The target is a peptidoglycan-binding protein from an unclassified Streptomyces, possibly a single domain of it.

Target sequence: MRKPPTAGPSEQRPPEGVTAAVLRRGDSGPEVTELEARLRAVGIYPGREDGRFDRTLQYALTTYQVTRGASDEHGVYGADTRTKLEGETPQLG

Starting minibinder: KKKKKKLSKKQKKRLERERKKQKRAYYSLFKKEHPDFFEYALEDEDGDGDEDEEKLYKKMFKKFKKQVDKRVDRAIEELEEELAEEE

The two are predicted to dock like this:
Amino acid sequence: MRKPPTAGPSEQRPPEGVTAAVLRRGDSGPEVTELEARLRAVGIYPGREDGRFDRTLQYALTTYQVTRGASDEHGVYGADTRTKLEGETPQLG
Amino acid sequence: KKKKKKLSKKQKKRLERERKKQKRAYYSLFKKEHPDFFEYALEDEDGDGDEDEEKLYKKMFKKFKKQVDKRVDRAIEELEEELAEEE
């Protein structure tokens, strides 16, 4: 009920399932599926949304990052790339 | 008696140079990470019976090319408009 400094509990946002994991080749799960869906929505990813970060997804992600000027490592879905991609696909549809 | 209204020769050369530069930059960044993507995704490879993955790579290259072309075209249009405003 008081407002602690920002260093308090709200610094830990809802855990993994929703936030900001960095995704890379070899990862899997629902955040990978969402990445696949968003990259399909911008017209880059032609594969299945199978939730596996494979070479095809890595190529698609690199394409996005190169054409949008994202600052994350190419092939790695980091915070800058996520911010840009989510901003480009807010409705996903 | 060549006039100047439609893009000047200098402006046209600048647009062409910038288009090539941007396209090359996009391809160079991608090629550094995936050097064989261009060569296998193009039709340099006749493929065999079990390269569904290769067909997927060809689709990916088409998507990459389309994205690059879109970005380059947009940037060139913006530059063209700036040149028309600046002289």

All structures and effects here are computed, by comparing predicted interfaces, and none is measured.

## Variant 1: V68S

The binder bearing V68S is predicted to stick far worse than the starting design, which remains the current lead. V68, in the binder's third helix, only grazes target T67, yet with serine the model cannot place the binder reliably. So light a contact doesn't explain this; perhaps valine supports the binder's own fold.

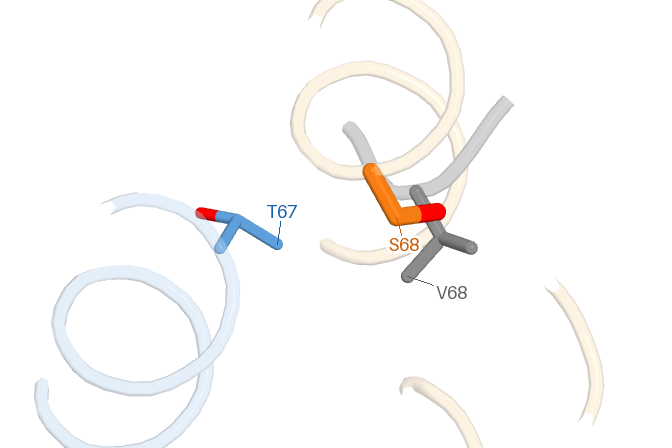
V68S overlaid on the earlier pose beside target T67, with the old side chain gray, the new one orange and target residues blue. Throughout, dashed lines are the polar contacts of just the one model drawn; the description keeps to bonds found in a majority of the models.

## Variant 2: Y26M

Y26M strengthens the predicted interaction. Both side chains lie against target V66 and T67 from the first helix, and binder R71 now reaches T67 too. Flexible methionine may fit these small, branched residues better than a rigid ring does. This becomes the current lead.

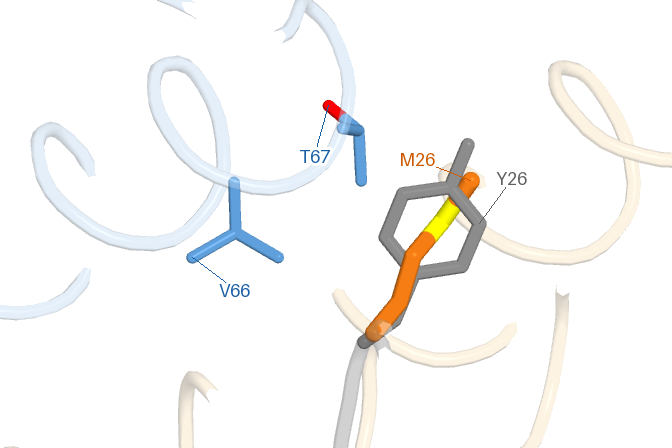
Y26M with target V66 and T67.

## Variant 3: D48E

With D48E, the modelled complex forms about as readily as before. This loop position has no consistent target contact with either residue, and the charge is unchanged. The current lead keeps D48.

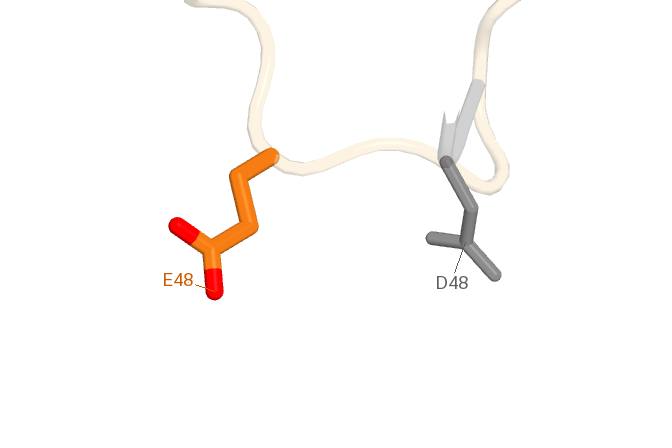
D48E, with the old binder overlaid on the new pose and no target residue close enough to draw.

## Variant 4: Q67R

The predicted interface for Q67R is far worse than the current lead's. Q67, in the third helix, rests against target I44 and T63 and hydrogen-bonds to R68 and the V42 backbone. With arginine, no dependable binding arrangement emerges. It is probably too long for the site and would bring positive charge next to target R68. Glutamine stays.

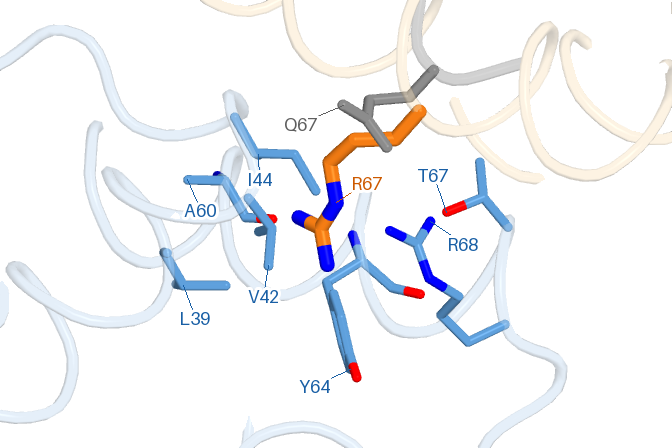
Q67R overlaid on the earlier pose, among target residues including V42, I44, T67 and R68.

## Variant 5: M26F

The binder bearing M26F is expected to hold the target less well. Phenylalanine still meets target V66 and T67, but binder Q67 loses touch with target T63. Methionine has now beaten both aromatics, suggesting that a ring here disturbs the fit elsewhere. M26 is kept.

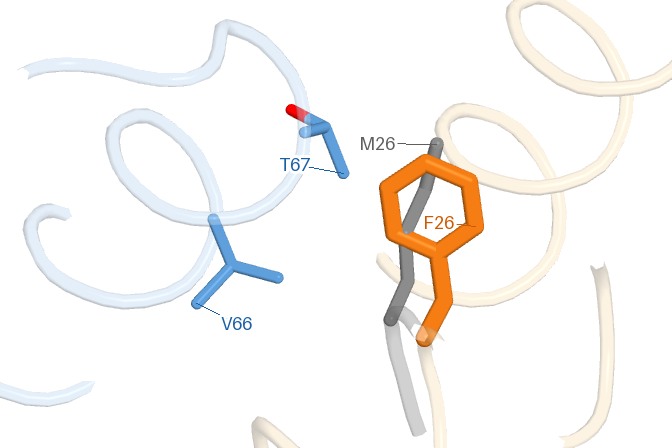
M26F with target V66 and T67.

## Variant 6: F30S

F30S weakens the computed interaction. From the first helix, F30 covers target Y59, T62 and T63, whereas serine merely brushes V66. A small polar side chain presumably cannot replace the nonpolar surface that the ring buries, so F30 remains.

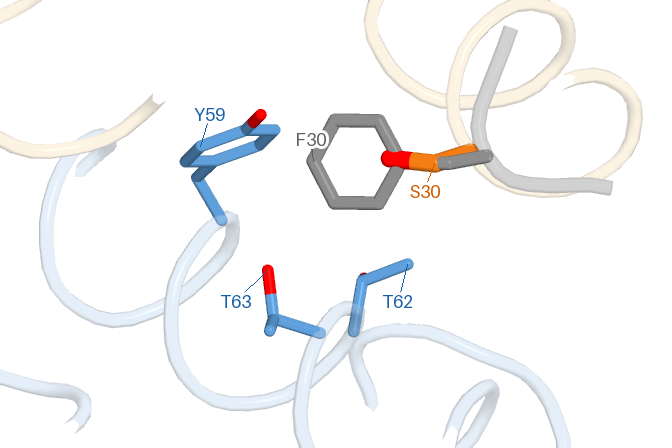
F30S with target Y59, T62 and T63.

## Variant 7: D48E and K63I

With D48E and K63I together, the complex is predicted to form more readily. Binder residue 48 still sits clear of the target, and D48E alone was neutral, which points to K63I. In the third helix, isoleucine takes over lysine's contacts with target I44 and P46, a nonpolar patch that plausibly prefers an uncharged partner. The gain comes despite binder Q67 losing its hydrogen bond to the target V42 backbone. Both mutations enter the current lead.

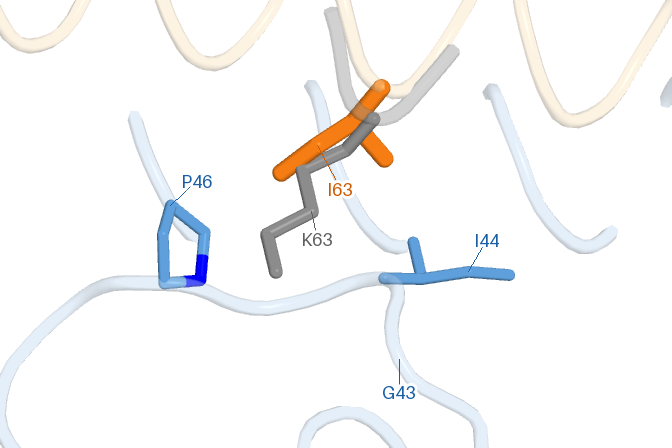
K63I with target G43, I44 and P46.

## Variant 8: V68A and R71Q

The modelled interface for V68A plus R71Q is worse than the current lead's. In the third helix, alanine skims target T67 just as valine did, while glutamine makes only a faint contact with T67 where arginine lay against it. Either that looser contact or the smaller residue at 68 could be responsible. Neither mutation is kept.

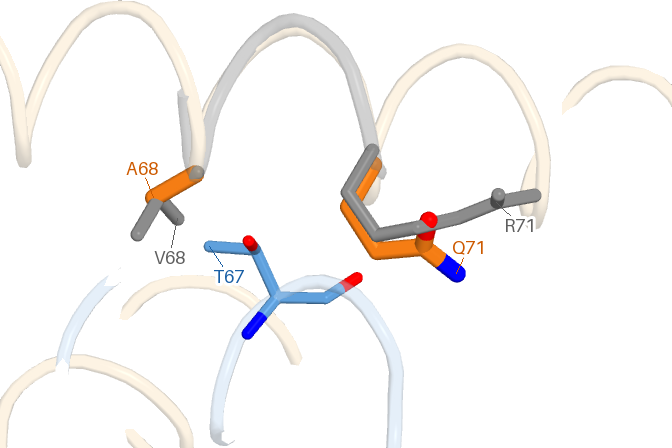
R71Q and V68A with target T67.

## Variant 9: A41V

The binder bearing A41V is predicted to stick about as well as the current lead. Neither residue at this second-helix position engages the target consistently, so the extra bulk has no evident partner there. Alanine stays.

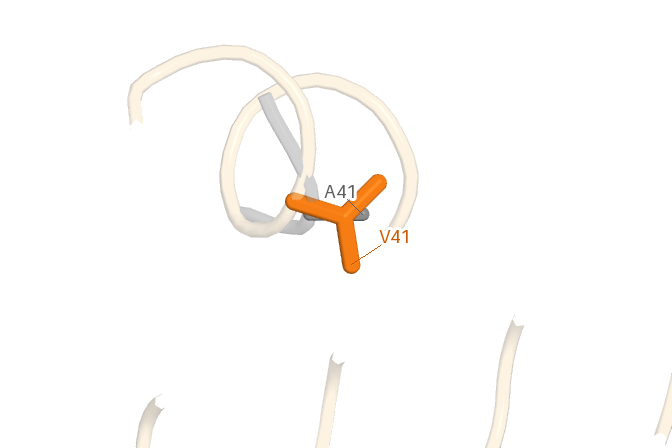
A41V, with no target residue close enough to draw.

## Variant 10: L56F

L56F makes the predicted interaction stronger. Leucine, in the third helix, touches target P46 and T56. Phenylalanine gives up P46, keeps T56 and adds R55 and Y59. A broad ring is a good partner for a tyrosine and for the long side chain of arginine, which may explain the gain. This is the new current lead.

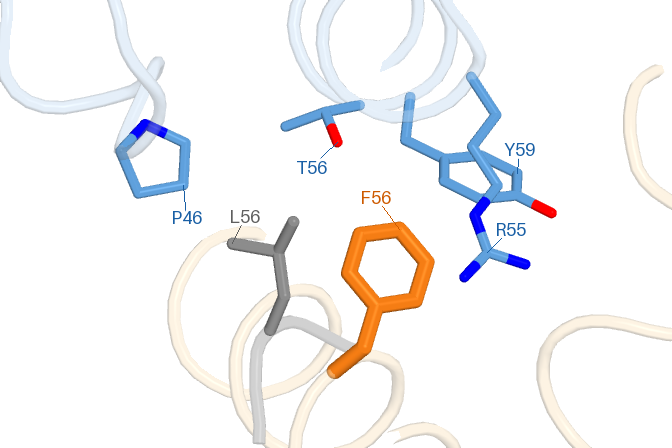
L56F with target P46, R55, T56 and Y59.

## Variant 11: L29F

With L29F, the modelled complex forms far less readily. The ring meets the same target residues as leucine, V66 and H74, but its neighbours in the first helix suffer: F30 loses target Y59, and E33 loses target T62. The added bulk may lever that helix out of position. L29 is retained.

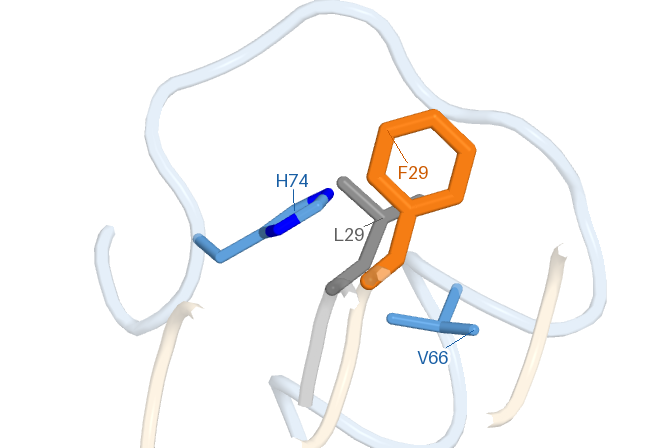
L29F with target V66 and H74.

## Variant 12: R71G

The computed interface for R71G is worse than the current lead's. Binder R71 lies along target T67 and hydrogen-bonds to its backbone, though it also sits near the like-charged R68. Glycine loses these contacts and may loosen the helix. A new hydrogen bond from binder Y57 to target R55 apparently doesn't compensate, and R71 stays.

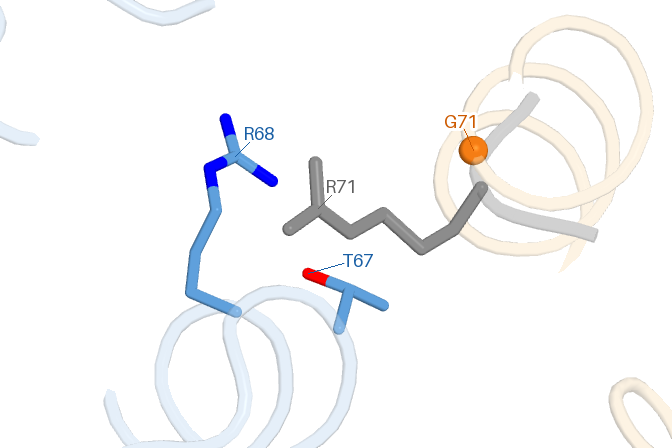
R71G with target T67 and R68.

## Variant 13: E33A

The binder bearing E33A is predicted to stick better than the current lead, and replaces it. Glutamate, in the first helix, presses against target T62 and H74, while alanine hardly reaches them. Less contact can help if it spares a charged group from partial burial without a good partner. Alanine also favors helices, so either effect could contribute.

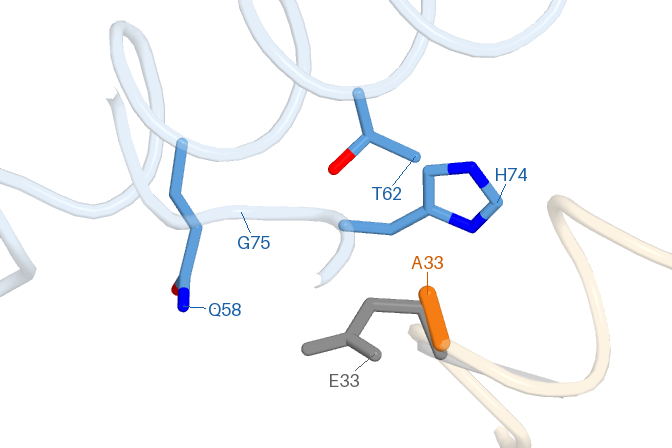
E33A with target Q58, T62, H74 and G75.

## Variant 14: Q22R and R71G

Together, Q22R and R71G leave the predicted interaction about the same. Binder position 22, in the first helix, has no lasting target contact either way, and glycine again gives up the contacts with target T67. R71G alone was harmful earlier, and the contacts don't explain the difference; either Q22R or the E33A now present could matter. The current lead is unchanged.

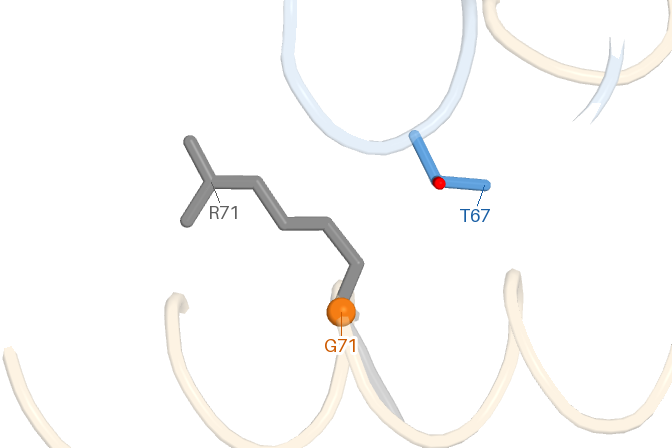
R71G with target T67.

## Variant 15: H34R

With H34R, the complex is expected to form less readily. H34, in the loop after the first helix, nestles against target Q58, Y59 and T62 and hydrogen-bonds to T62. Arginine keeps that bond and the Q58 and Y59 contacts but loses the snug fit against T62, suggesting that the compact ring matters. Binder F30 gains target V66 and binder A33 gains target H74, apparently to little avail. Histidine stays.

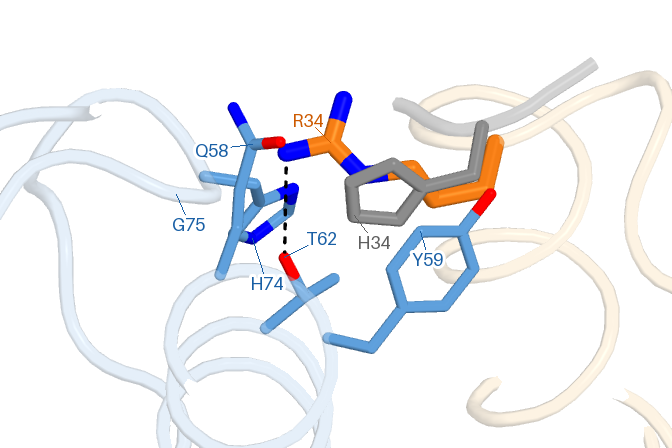
H34R with target Q58, Y59, T62, H74 and G75.

## Variant 16: L29Q

The predicted interface for L29Q is about equal to the current lead's. Glutamine preserves the contacts with target V66 and H74, although binder R71 loses its hydrogen bond to the target T67 backbone. Set beside L29F, this suggests that size and shape matter more here than hydrophobicity. The current lead keeps leucine.

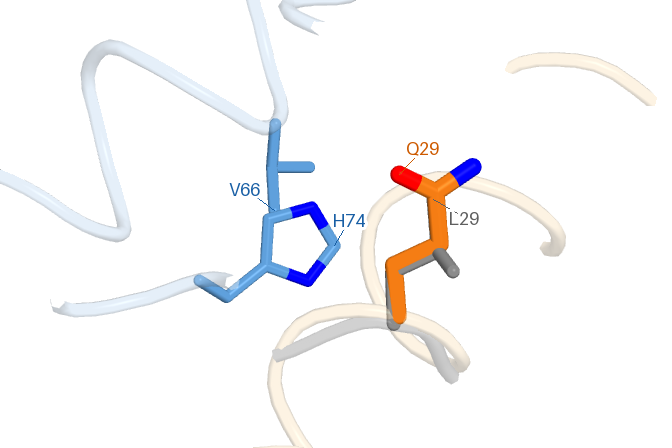
L29Q with target V66 and H74.

## Variant 17: H34R and A41V

The binder bearing H34R and A41V is predicted to stick less well. The contacts shift as with H34R alone, including the looser fit against target T62, and binder V41 stays off the interface. Since A41V was neutral by itself, arginine is the likely cause. Both are dropped.

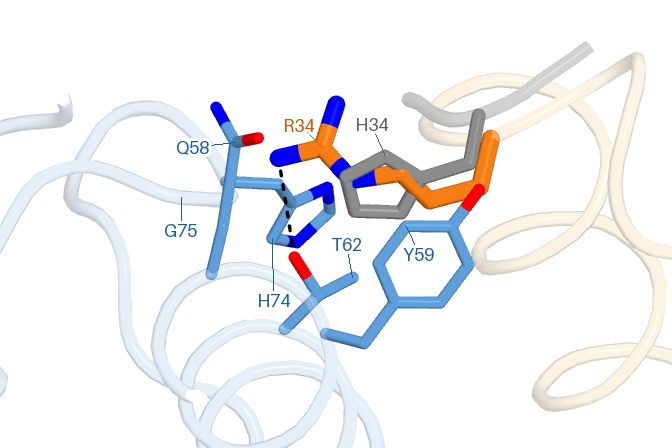
H34R with target Q58, Y59, T62, H74 and G75.

## Variant 18: A75Q

A75Q leaves the computed interaction essentially alone. Neither residue makes a persistent target contact from this part of the third helix, and both suit a helix. The current lead keeps A75.

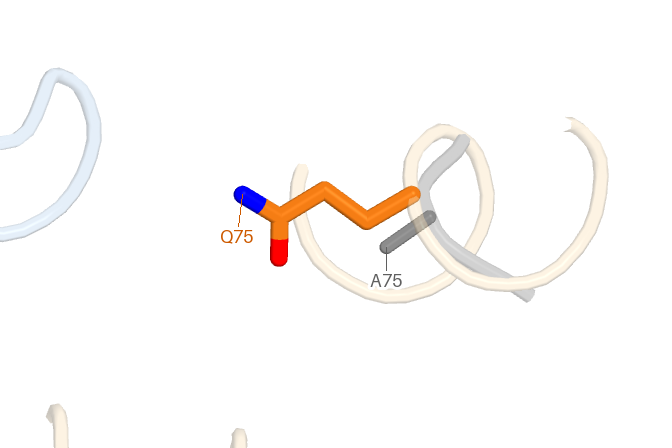
A75Q, with no target residue close enough to draw.

## Variant 19: K59G

With K59G, the modelled complex forms about as readily. Lysine, in the third helix, touches target P46, and glycine does not. That contact seems dispensable, perhaps because binder M60 and I63 also cover the proline. The mutation is not carried forward.

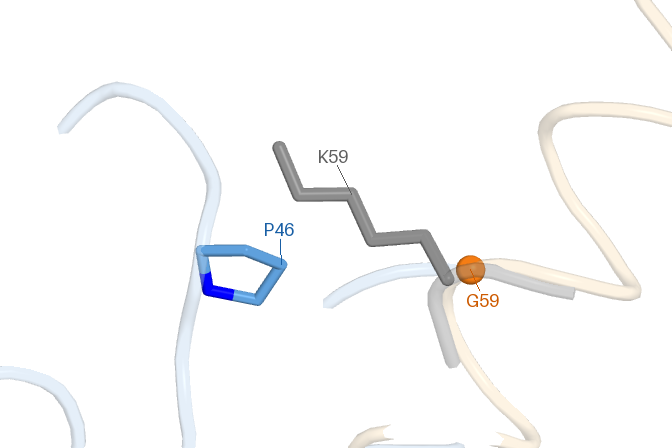
K59G with target P46.

## What the predictions favor

The best design overall is variant 13, carrying Y26M, E33A, D48E, L56F and K63I. Its interface is confidently modelled, and it is predicted to bind far better than the starting design.

Final sequence: KKKKKKLSKKQKKRLERERKKQKRAMYSLFKKAHPDFFEYALEDEDGEGDEDEEKFYKKMFKIFKKQVDKRVDRAIEELEEELAEEE

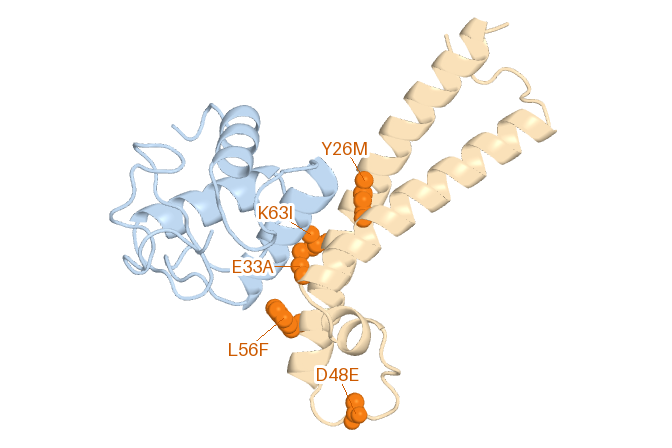
The final complex, with the target pale blue, the binder pale orange and side chains that differ from the start as orange spheres.

The predictions favor mostly nonpolar coverage of the target helix running from R55 to R68. On the binder, that means aromatic rings at 30 and 56 around target Y59, flexible methionine at 26 against target V66 and T67, and a medium-sized leucine or glutamine at 29. The target's I44 and P46 loop appears to prefer a hydrophobic residue at binder position 63. Binder F37, Y57, M60 and F64 add to the packing, and binder E53 forms a salt bridge with target R55, but these positions are untested.

The favored polar residues are binder H34, hydrogen-bonded to target T62, and binder Q67, hydrogen-bonded to target R68. Arginine at binder 71 helps in at least one background, alanine beats glutamate at 33, and valine is the safest choice at 68. Binder positions 41, 48, 59 and 75 tolerate the mutations tried. The predictions argue against aromatic rings at binder 26 and 29, serine at 30 and 68, and arginine at 34 and 67.